The starting design is a 79-residue minibinder that lays two helices against a bacterial DUF4780 domain-containing protein, mostly along the target's N-terminal segment.

Target sequence: MQNYPLPWTFHPQLTEERLSIIAEALLKVQEDTHELLSSSLDDNYTRATCTFGRQKNRIVKLCMSKKYDWLGLSNPNNDYTITICGIPIRSFSDDPTNPKKANFFRKNSVDQLFASEDTIPTIWRFVVEKPEFEGEGGRVHFAGYNALEEMLSLWTYGEERVTVLHSTDDTPPAPVKIELDDISASVPEKEKKSDNE

Starting binder sequence: NPPGSYSPQEKARIEAMIRAFFQVYYDAVDEQFDLRKAEARARGASRAVFREIRSQYNVSMDFLDRLEAKVLRRLAALP

In silico complex, binder last:
Amino acid sequence: MQNYPLPWTFHPQLTEERLSIIAEALLKVQEDTHELLSSSLDDNYTRATCTFGRQKNRIVKLCMSKKYDWLGLSNPNNDYTITICGIPIRSFSDDPTNPKKANFFRKNSVDQLFASEDTIPTIWRFVVEKPEFEGEGGRVHFAGYNALEEMLSLWTYGEERVTVLHSTDDTPPAPVKIELDDISASVPEKEKKSDNE
Amino acid sequence: NPPGSYSPQEKARIEAMIRAFFQVYYDAVDEQFDLRKAEARARGASRAVFREIRSQYNVSMDFLDRLEAKVLRRLAALP
Repeated sequence: MQNYPLPWTFHPQLTEERLSIIAEALLKVQEDTHELLSSSLDDNYTRATCTFGRQKNRIVKLCMSKKYDWLGLSNPNNDYTITICGIPIRSFSDDPTNPKKANFFRKNSVDQLFASEDTIPTIWRFVVEKPEFEGEGGRVHFAGYNALEEMLSLWTYGEERVTVLHSTDDTPPAPVKIELDDISASVPEKEKKSDNE
Repeated sequence: NPPGSYSPQEKARIEAMIRAFFQVYYDAVDEQFDLRKAEARARGASRAVFREIRSQYNVSMDFLDRLEAKVLRRLAALP
């Protein structure tokens, strides 16, 4: 899997905390809906249709609740658009590396304001991916695309939570040593000081 | 200075502004790196999670460094 710059590389306001709040809401609705629609009268069509509608309703309610001052709603219809610190975002059930929905890259007047630079993402999407195997949680991606429909940024919700679910719970002597080797002593702090000088 | 050109002092001032602009983005990537590590530690995450956080940080920082260098080259090329 190729690594892409994270969304906050392009917009400091697109923090992992804010993205995680929306991604968790989308993922939880998918999980709850699939659990609810498990009868013999349910199939992929009933689950997908209800998941989209319930996700829209959940996100619209979050926006209308005013719980998060950074979260807004700019278009409440079926192709609803939210904003995170004014950055417009839509949600789709798709594959972020090969989107199939016809309106996934639909331009609007806001998109035209940012369309001139091929190296900067101007189209931001939450992309809900269905679990491939039973027992796996779904994944939610947040992806940025340029006007040529190329993905330039990717962040995935759920991979870090899966790691927590599989942690060993007995003697954990390694976590402290891991931090000292990889993170704390030599690289990030020295790089910060060098950047300032 | 002739019209339509930049003095060396003007170019130096613009360069300093460009570097300060990019510093905001470097600082944001650094801050998220620290926060993500702290959260992963609190969850008892594996070494693989910390390696991924570092890998993503390096990709973001490398992108910013290349973009800054590109912008500074364009400044240097102005008459």

Every structure and binding change described here is a computational prediction, not an experimental observation.

On the binder's first helix, Y25 rests against target F10 and P12, A28 also meets P12, and D30 touches target K192. Further along, Q32 and R36 engage the patch around target W8 and E16. On the second helix, S55, Q56, V59, S60, F63 and L64 follow the target from the loop spanning N3 to L6 into the helical residues T9 and F10. Each trial makes its mutations in the best binder so far, called the parent sequence.

In trial 1, the Q32E and R41K variant, modelled in complex with the target, is seemingly a much weaker binder. Binder Q32 lies against target W8 and T15 and hydrogen-bonds to the backbone of E16, while R41 has no steady partner. The variant cannot be placed reliably on the target and is dropped. Glutamate lacks glutamine's hydrogen-bond donor and would bring negative charge near target E16, a plausible cause, although R41K may contribute.

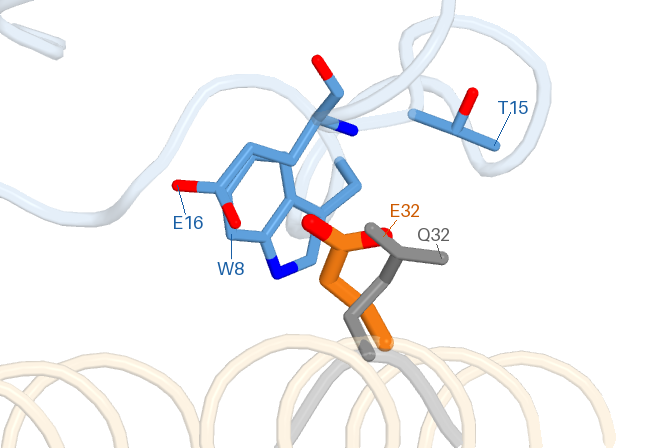
Binder mutation Q32E, with the old side chain in gray, the new one in orange, and target W8, T15 and E16 in blue. Only one of the repeated predictions is pictured each time, with dashes for its possible hydrogen bonds; a bond that most other predictions lack is treated as absent in the text.

Trial 2 introduces R47T and E52D. Computationally, the binder carrying them binds very unfavorably compared with the parent sequence. Both sit on the second helix, where E52 only grazes target N3 and R47 makes no lasting contact. Such sparse contacts do not explain why the variant has no clear binding position. Threonine and aspartate both favor helices less than the residues they replace, so the helix itself may suffer.

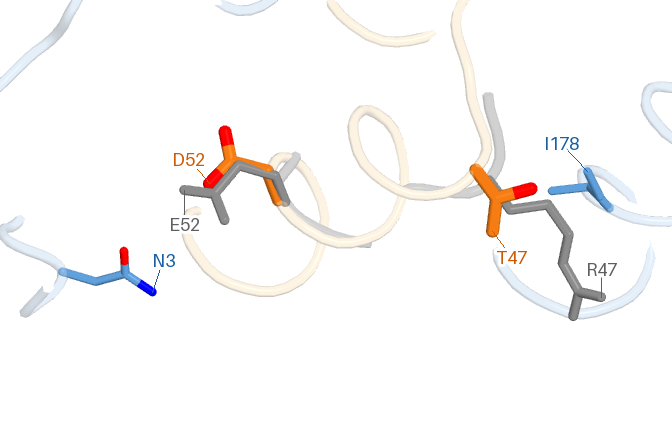
Binder mutations E52D and R47T, shown with target N3 and I178.

In trial 3, Y25F and F33E in the binder are expected to lower affinity for the target sharply. Phenylalanine keeps the ring that Y25 sets against target F10 and P12, losing only the hydroxyl. F33E is the more drastic change, replacing a hydrophobic ring with a charge, though F33 has no steady target contact. It might support the binder's own fold, but with no dependable complex neither mutation can be singled out.

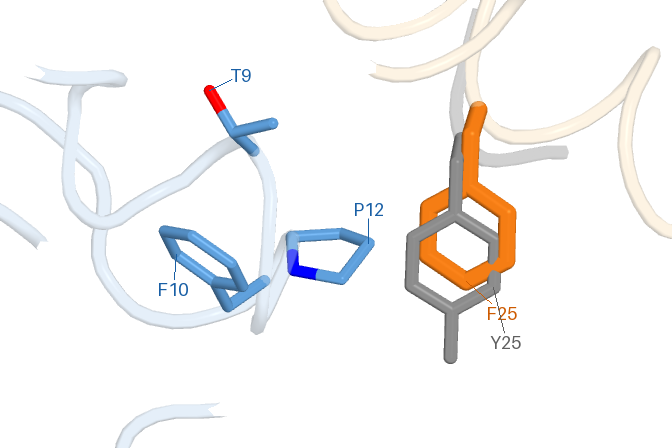
Binder mutation Y25F beside target T9, F10 and P12.

If trial 4's R36N and F63M go ahead, the parent sequence is predicted to be by far the better binder. Binder R36 leans on target W8 and forms a salt bridge with E16, while F63 covers target P5, T9 and F10. Asparagine is short and uncharged, and methionine trades a flat ring for a flexible chain. The variant's placement is uncertain, perhaps because both helices lose some grip at once.

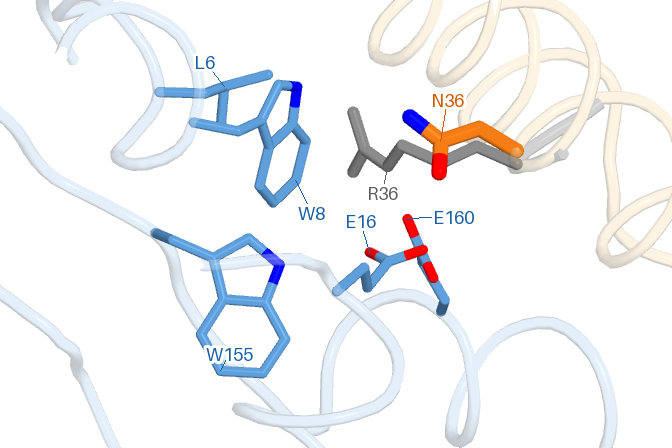
Binder mutation R36N, with target L6, W8, E16, W155 and E160.

In trial 5, the modelled A28V and S60L variant appears to be a far weaker binder. Binder A28 touches target P12, and S60 hydrogen-bonds to target T9 and the backbone of L6. A leucine side chain cannot make those bonds, and both replacements add bulk where small residues lie against the target. Either effect could account for the lack of a settled complex.

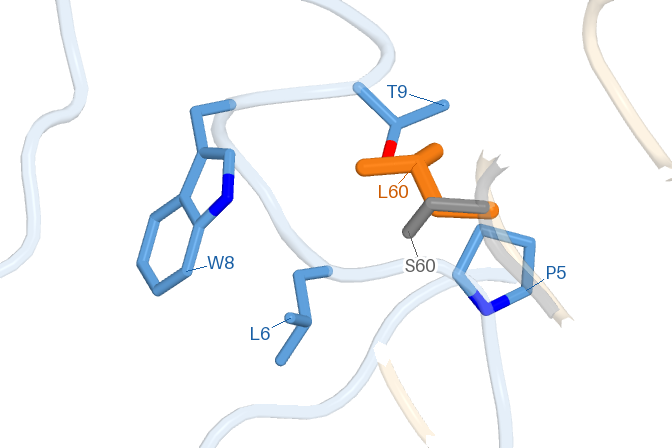
Binder mutation S60L among target P5, L6, W8 and T9.

Trial 6 pairs Q32E with R36M. In the computation, this binder compares very poorly with the parent sequence, and its contacts cannot be assigned. Both original residues engage target W8 and E16. Methionine removes the positive charge that pairs with E16, and glutamate adds a negative one nearby, so the variant probably suits this acidic spot less well.

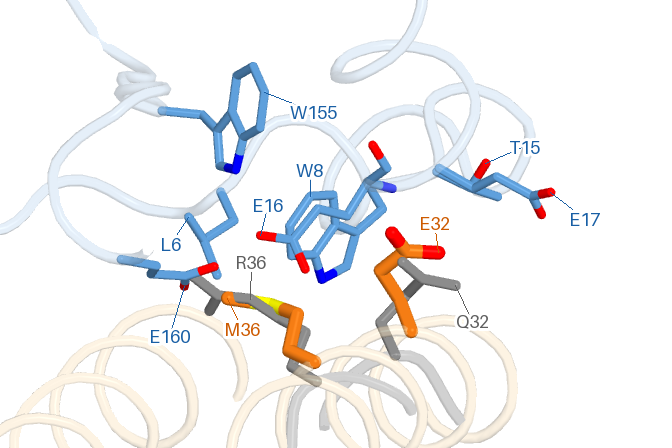
Binder mutations Q32E and R36M, with target residues including W8, T15, E16 and E17.

In trial 7, D34W and L64Y are expected to reduce affinity greatly. Binder D34 has no regular contact with the target, whereas L64 sits against target T9. Tyrosine's longer, rigid side chain may fit poorly in leucine's place. However, the variant has no trustworthy bound arrangement, and the large new tryptophan could also be responsible.

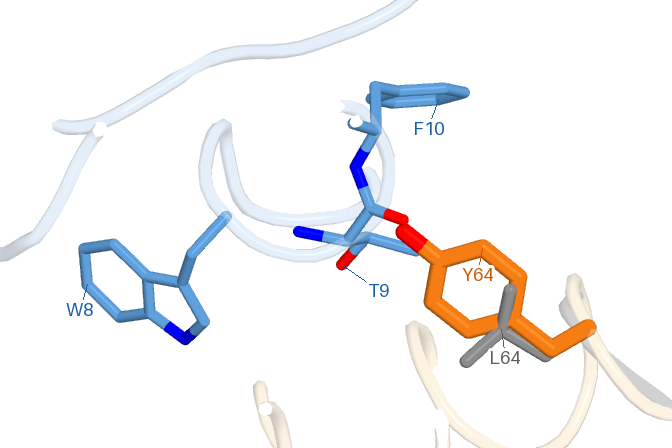
Binder mutation L64Y near target W8, T9 and F10.

If Q23L and F33N are made, as in trial 8, the parent sequence is predicted to remain much the stronger binder. Neither first-helix position steadily touches the target, so contacts do not explain why the variant fails to settle on it. As in trial 3, binder F33 becomes polar, which hints at a structural role for its ring without isolating one.

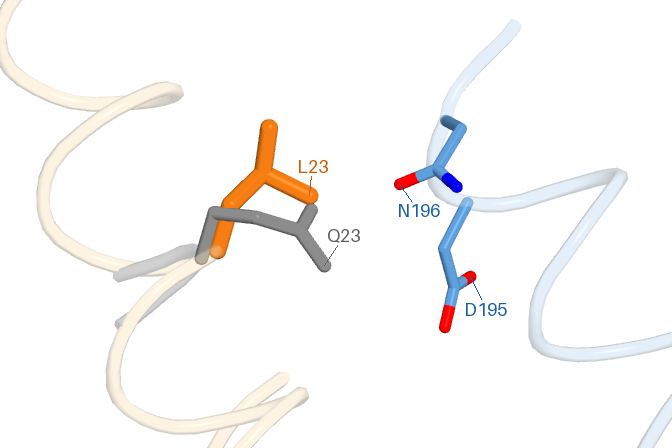
Binder mutation Q23L, shown with target D195 and N196.

In trial 9, the R43M and Y57A variant, modelled with the target, looks like a much weaker binder. Binder R43 on the first helix and Y57 on the second both lack consistent target contacts, yet the variant yields no convincing complex. The interface offers no explanation. Removing a charge and a large ring might instead alter how the helices hold together.

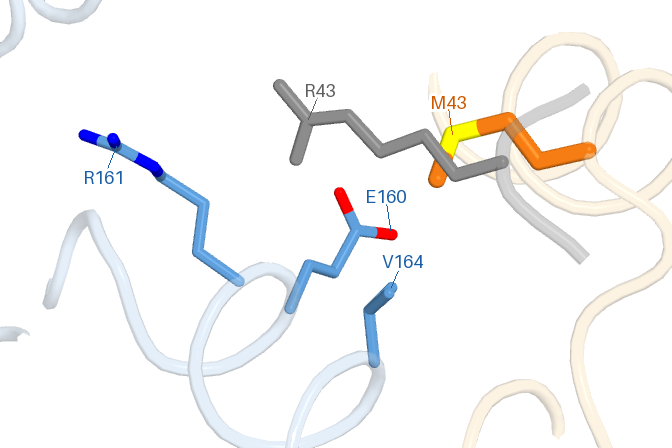
Binder mutation R43M, with target E160, R161 and V164.

Trial 10 combines Y25W and R47Q. Computationally, the resulting binder binds far less favorably than the parent sequence. Tryptophan offers target F10 and P12 a larger ring than Y25 does, but no reliable packing emerges. More aromatic surface may not be what this spot needs, although the loss of binder R47, which has no steady target partner, clouds that reading.

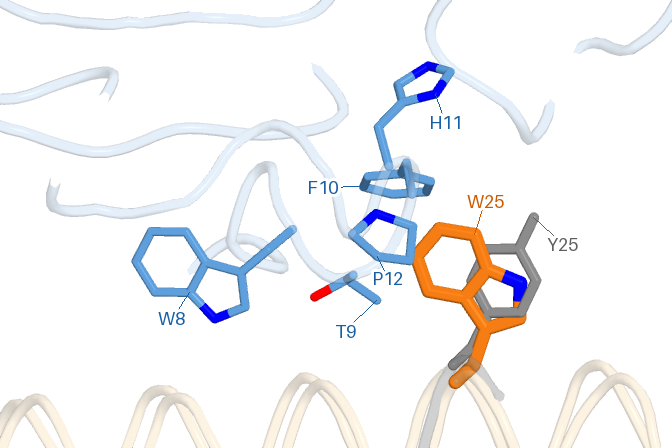
Binder mutation Y25W alongside target W8, T9, F10, H11 and P12.

In trial 11, V59W and F63R are expected to weaken binding severely. Binder V59 nestles against target N3, Y4 and P5, and F63 continues that nonpolar surface one helical turn later. Tryptophan may crowd the target loop, while arginine would put a charge against target P5 and F10. The variant has no well-defined position in which to check either idea.

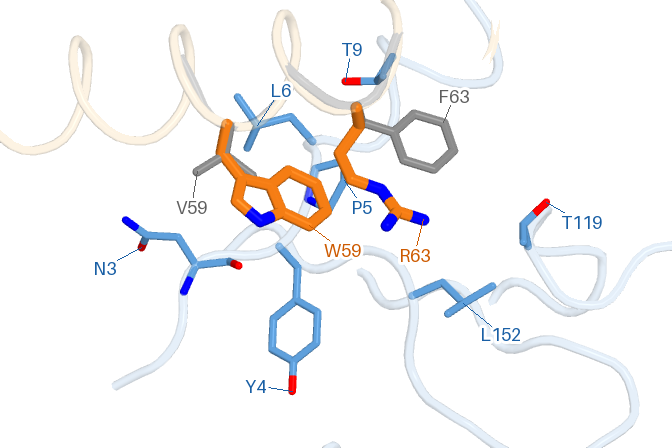
Binder mutations F63R and V59W, with target residues including N3, Y4, P5, L6 and T9.

If trial 12's Q23E and Q56M go ahead, the parent sequence is predicted to bind far better than the variant. Binder Q56 lies against target L6, and Q23 has no stable contact. Methionine would seem a reasonable neighbor for leucine, so the old contacts do not readily explain why the complex becomes uncertain. The parent sequence is still the starting design.

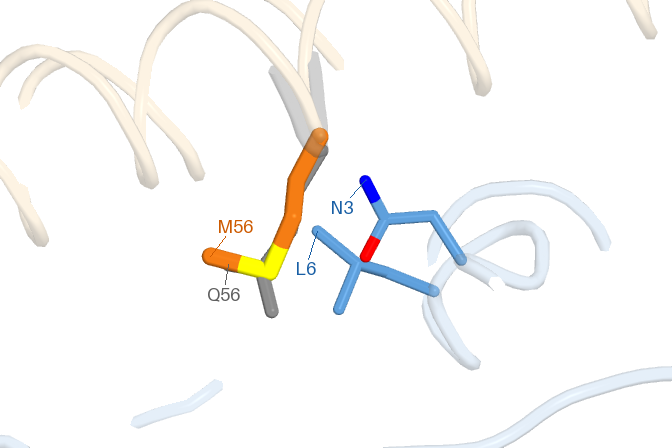
Binder mutation Q56M beside target N3 and L6.

In trial 13, the Y25R and D62N variant, modelled in complex with the target, is seemingly a stronger binder. Where Y25 simply rested on target F10 and P12, R25 hydrogen-bonds to the F10 backbone and still lies against P12. Arginine suits this dual role, with a long stem for packing and a tip that donates hydrogen bonds. The binder also shifts, bringing its V29 against target T9. Binder position 62 has no steady contact before or after, so R25 is the likelier contributor, though the two are not tested apart. Both mutations enter the parent sequence.

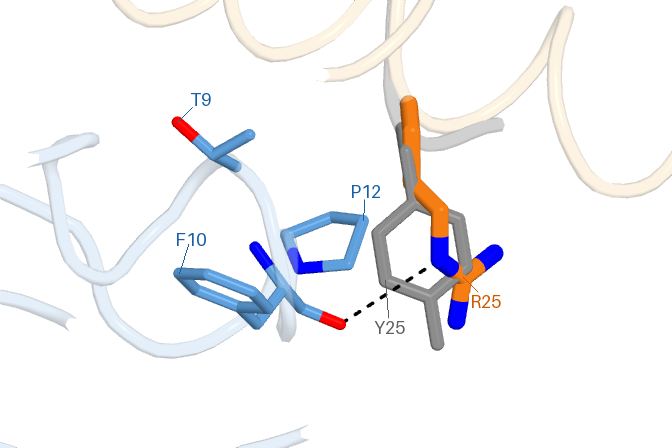
Binder mutation Y25R beside target T9, F10 and P12.

Trial 14 introduces E39D and E52Q. Computationally, the binder carrying them binds favorably compared with the parent sequence. Binder E52 has no steady contact in that parent, but Q52 hydrogen-bonds to target N3 as the binder shifts again. Glutamine keeps glutamate's reach while offering both a donor and an acceptor, which may make it a better partner for asparagine. Binder position 39 stays without a regular target contact, although an indirect effect is possible. Both mutations are carried forward.

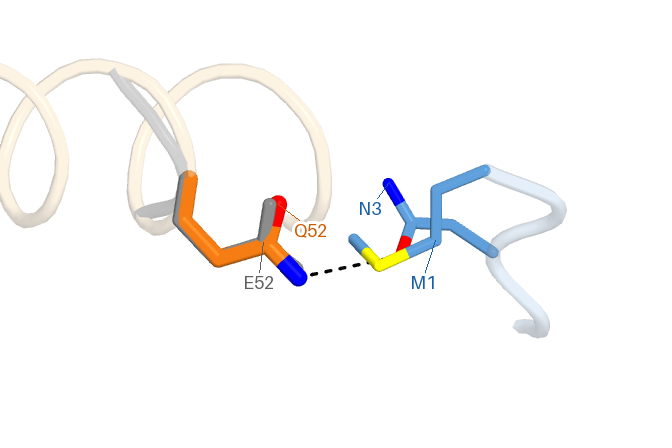
Binder mutation E52Q, with target M1 and N3.

In trial 15, R25Y and Y57W are expected to lower affinity steeply. Restoring tyrosine removes the arginine that bonds to the backbone of target F10, and the variant has no dependable placement. This fits a useful role for R25, but it is not a clean reversal, because binder Y57, which makes no steady target contact, changes too.

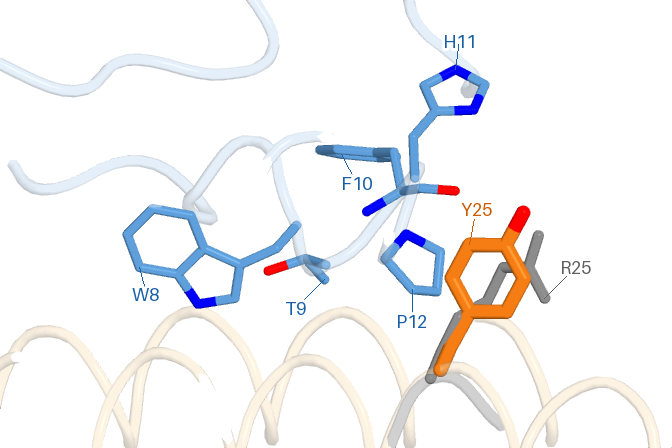
Binder mutation R25Y alongside target W8, T9, F10, H11 and P12.

If R25I and L64F are made, as in trial 16, the parent sequence is predicted to be the better binder by a wide margin. Isoleucine's side chain cannot reproduce the hydrogen bond from R25 to target F10. Phenylalanine, like tyrosine earlier, puts a ring where binder L64 meets target T9. Either change could underlie the poorly defined complex.

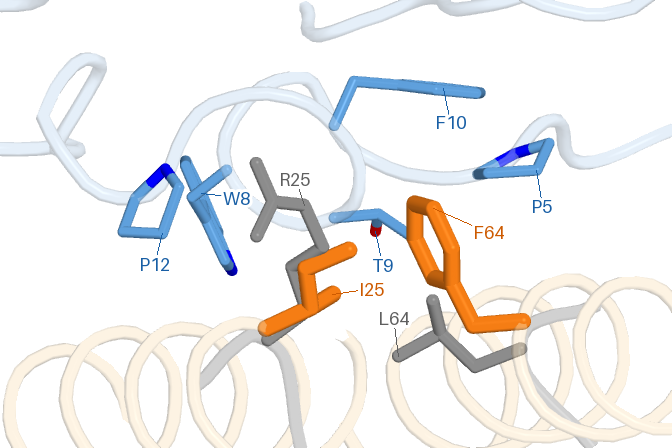
Binder mutations R25I and L64F, with target P5, W8, T9, F10 and P12.

In trial 17, the modelled S55W and L64H variant appears to bind much more weakly. Binder S55 hydrogen-bonds to target N3, a role that bulky tryptophan is unlikely to fill from the same position. Histidine sets yet another ring where L64 touches target T9. No secure binding position emerges, and the two effects cannot be separated.

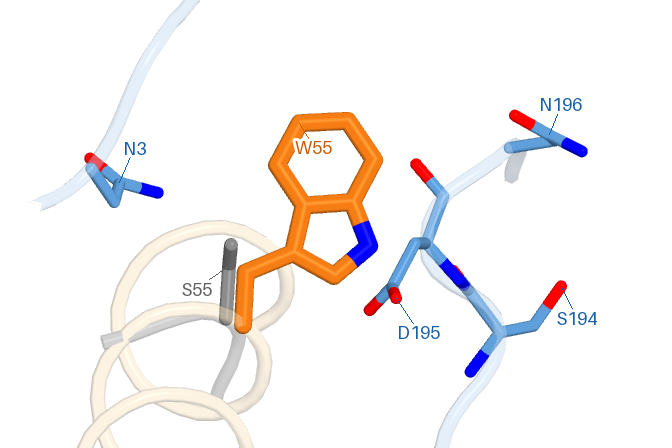
Binder mutation S55W, shown with target N3, S194, D195 and N196.

Trial 18 combines D30E and Q32E. In the computation, this binder fares far worse than the parent sequence and cannot be positioned with confidence. Binder D30 no longer has a steady contact in the parent, while Q32 still meets target W8 and T15 and bonds to the E16 backbone. Q32E has now accompanied a large predicted loss with three different partner mutations, which suggests that the neutral amide matters.

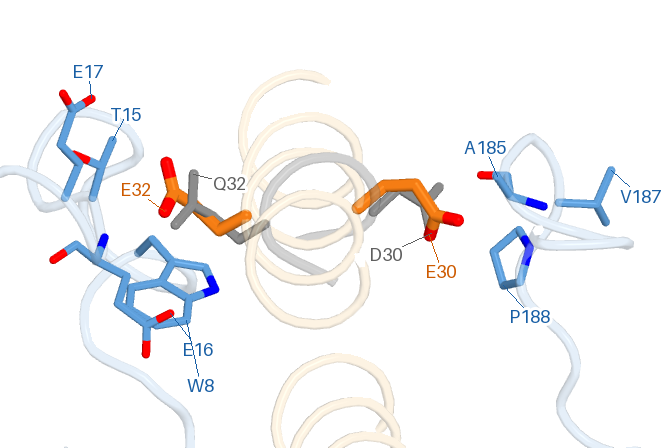
Binder mutations Q32E and D30E, with target residues including W8, T15, E16 and E17.

The best design overall comes from trial 14 and carries Y25R, E39D, E52Q and D62N. It is predicted to bind far better than the starting design, and its modelled interface is well defined.

Final binder sequence: NPPGSYSPQEKARIEAMIRAFFQVRYDAVDEQFDLRKADARARGASRAVFRQIRSQYNVSMNFLDRLEAKVLRRLAALP

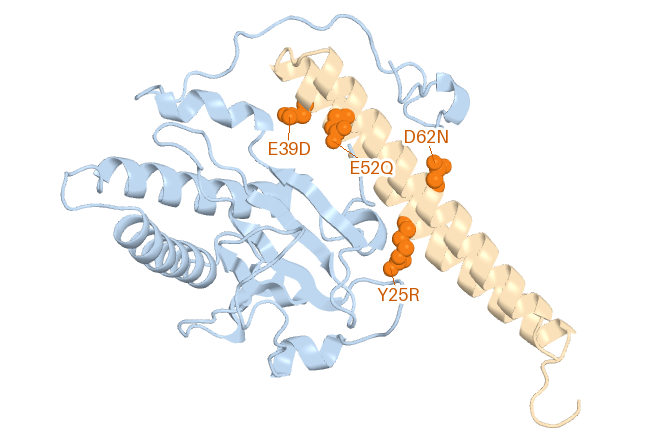
The whole final complex, with the target in pale blue, the binder in pale orange, and the side chains that differ from the start as orange spheres.

For this target, the predictions favor a binder that follows the N-terminal segment with a mixture of hydrogen bonds and close packing. On the first helix, they favor arginine at 25 to reach the backbone of target F10, with compact, nonpolar A28 and V29 against target P12 and T9, respectively. The patch around target W8 and E16 is served by a neutral amide at binder position 32 and a long, positively charged side chain at 36.

On the second helix, the predictions favor polar Q52 and S55 as partners for target N3, Q56 alongside target L6, and a small hydroxyl at 60 to bond with target T9 and the L6 backbone. Nonpolar residues complete this face: V59 against target N3 to P5, F63 against target P5 and F10, and L64 against target T9. Binder R51 also touches E197 at the target's C-terminus.

The predictions argue against negative charge at binder position 32, loss of the positive charge at 36, bulky replacements at 55, 59 or 60, loss of the ring at 63, and a new ring at 64. Binder positions without steady target contacts, such as F33, R47 and Y57, should not be assumed free to change. Because every trial alters two residues, these preferences remain inferences, firmest where the contacts and repeated trials agree.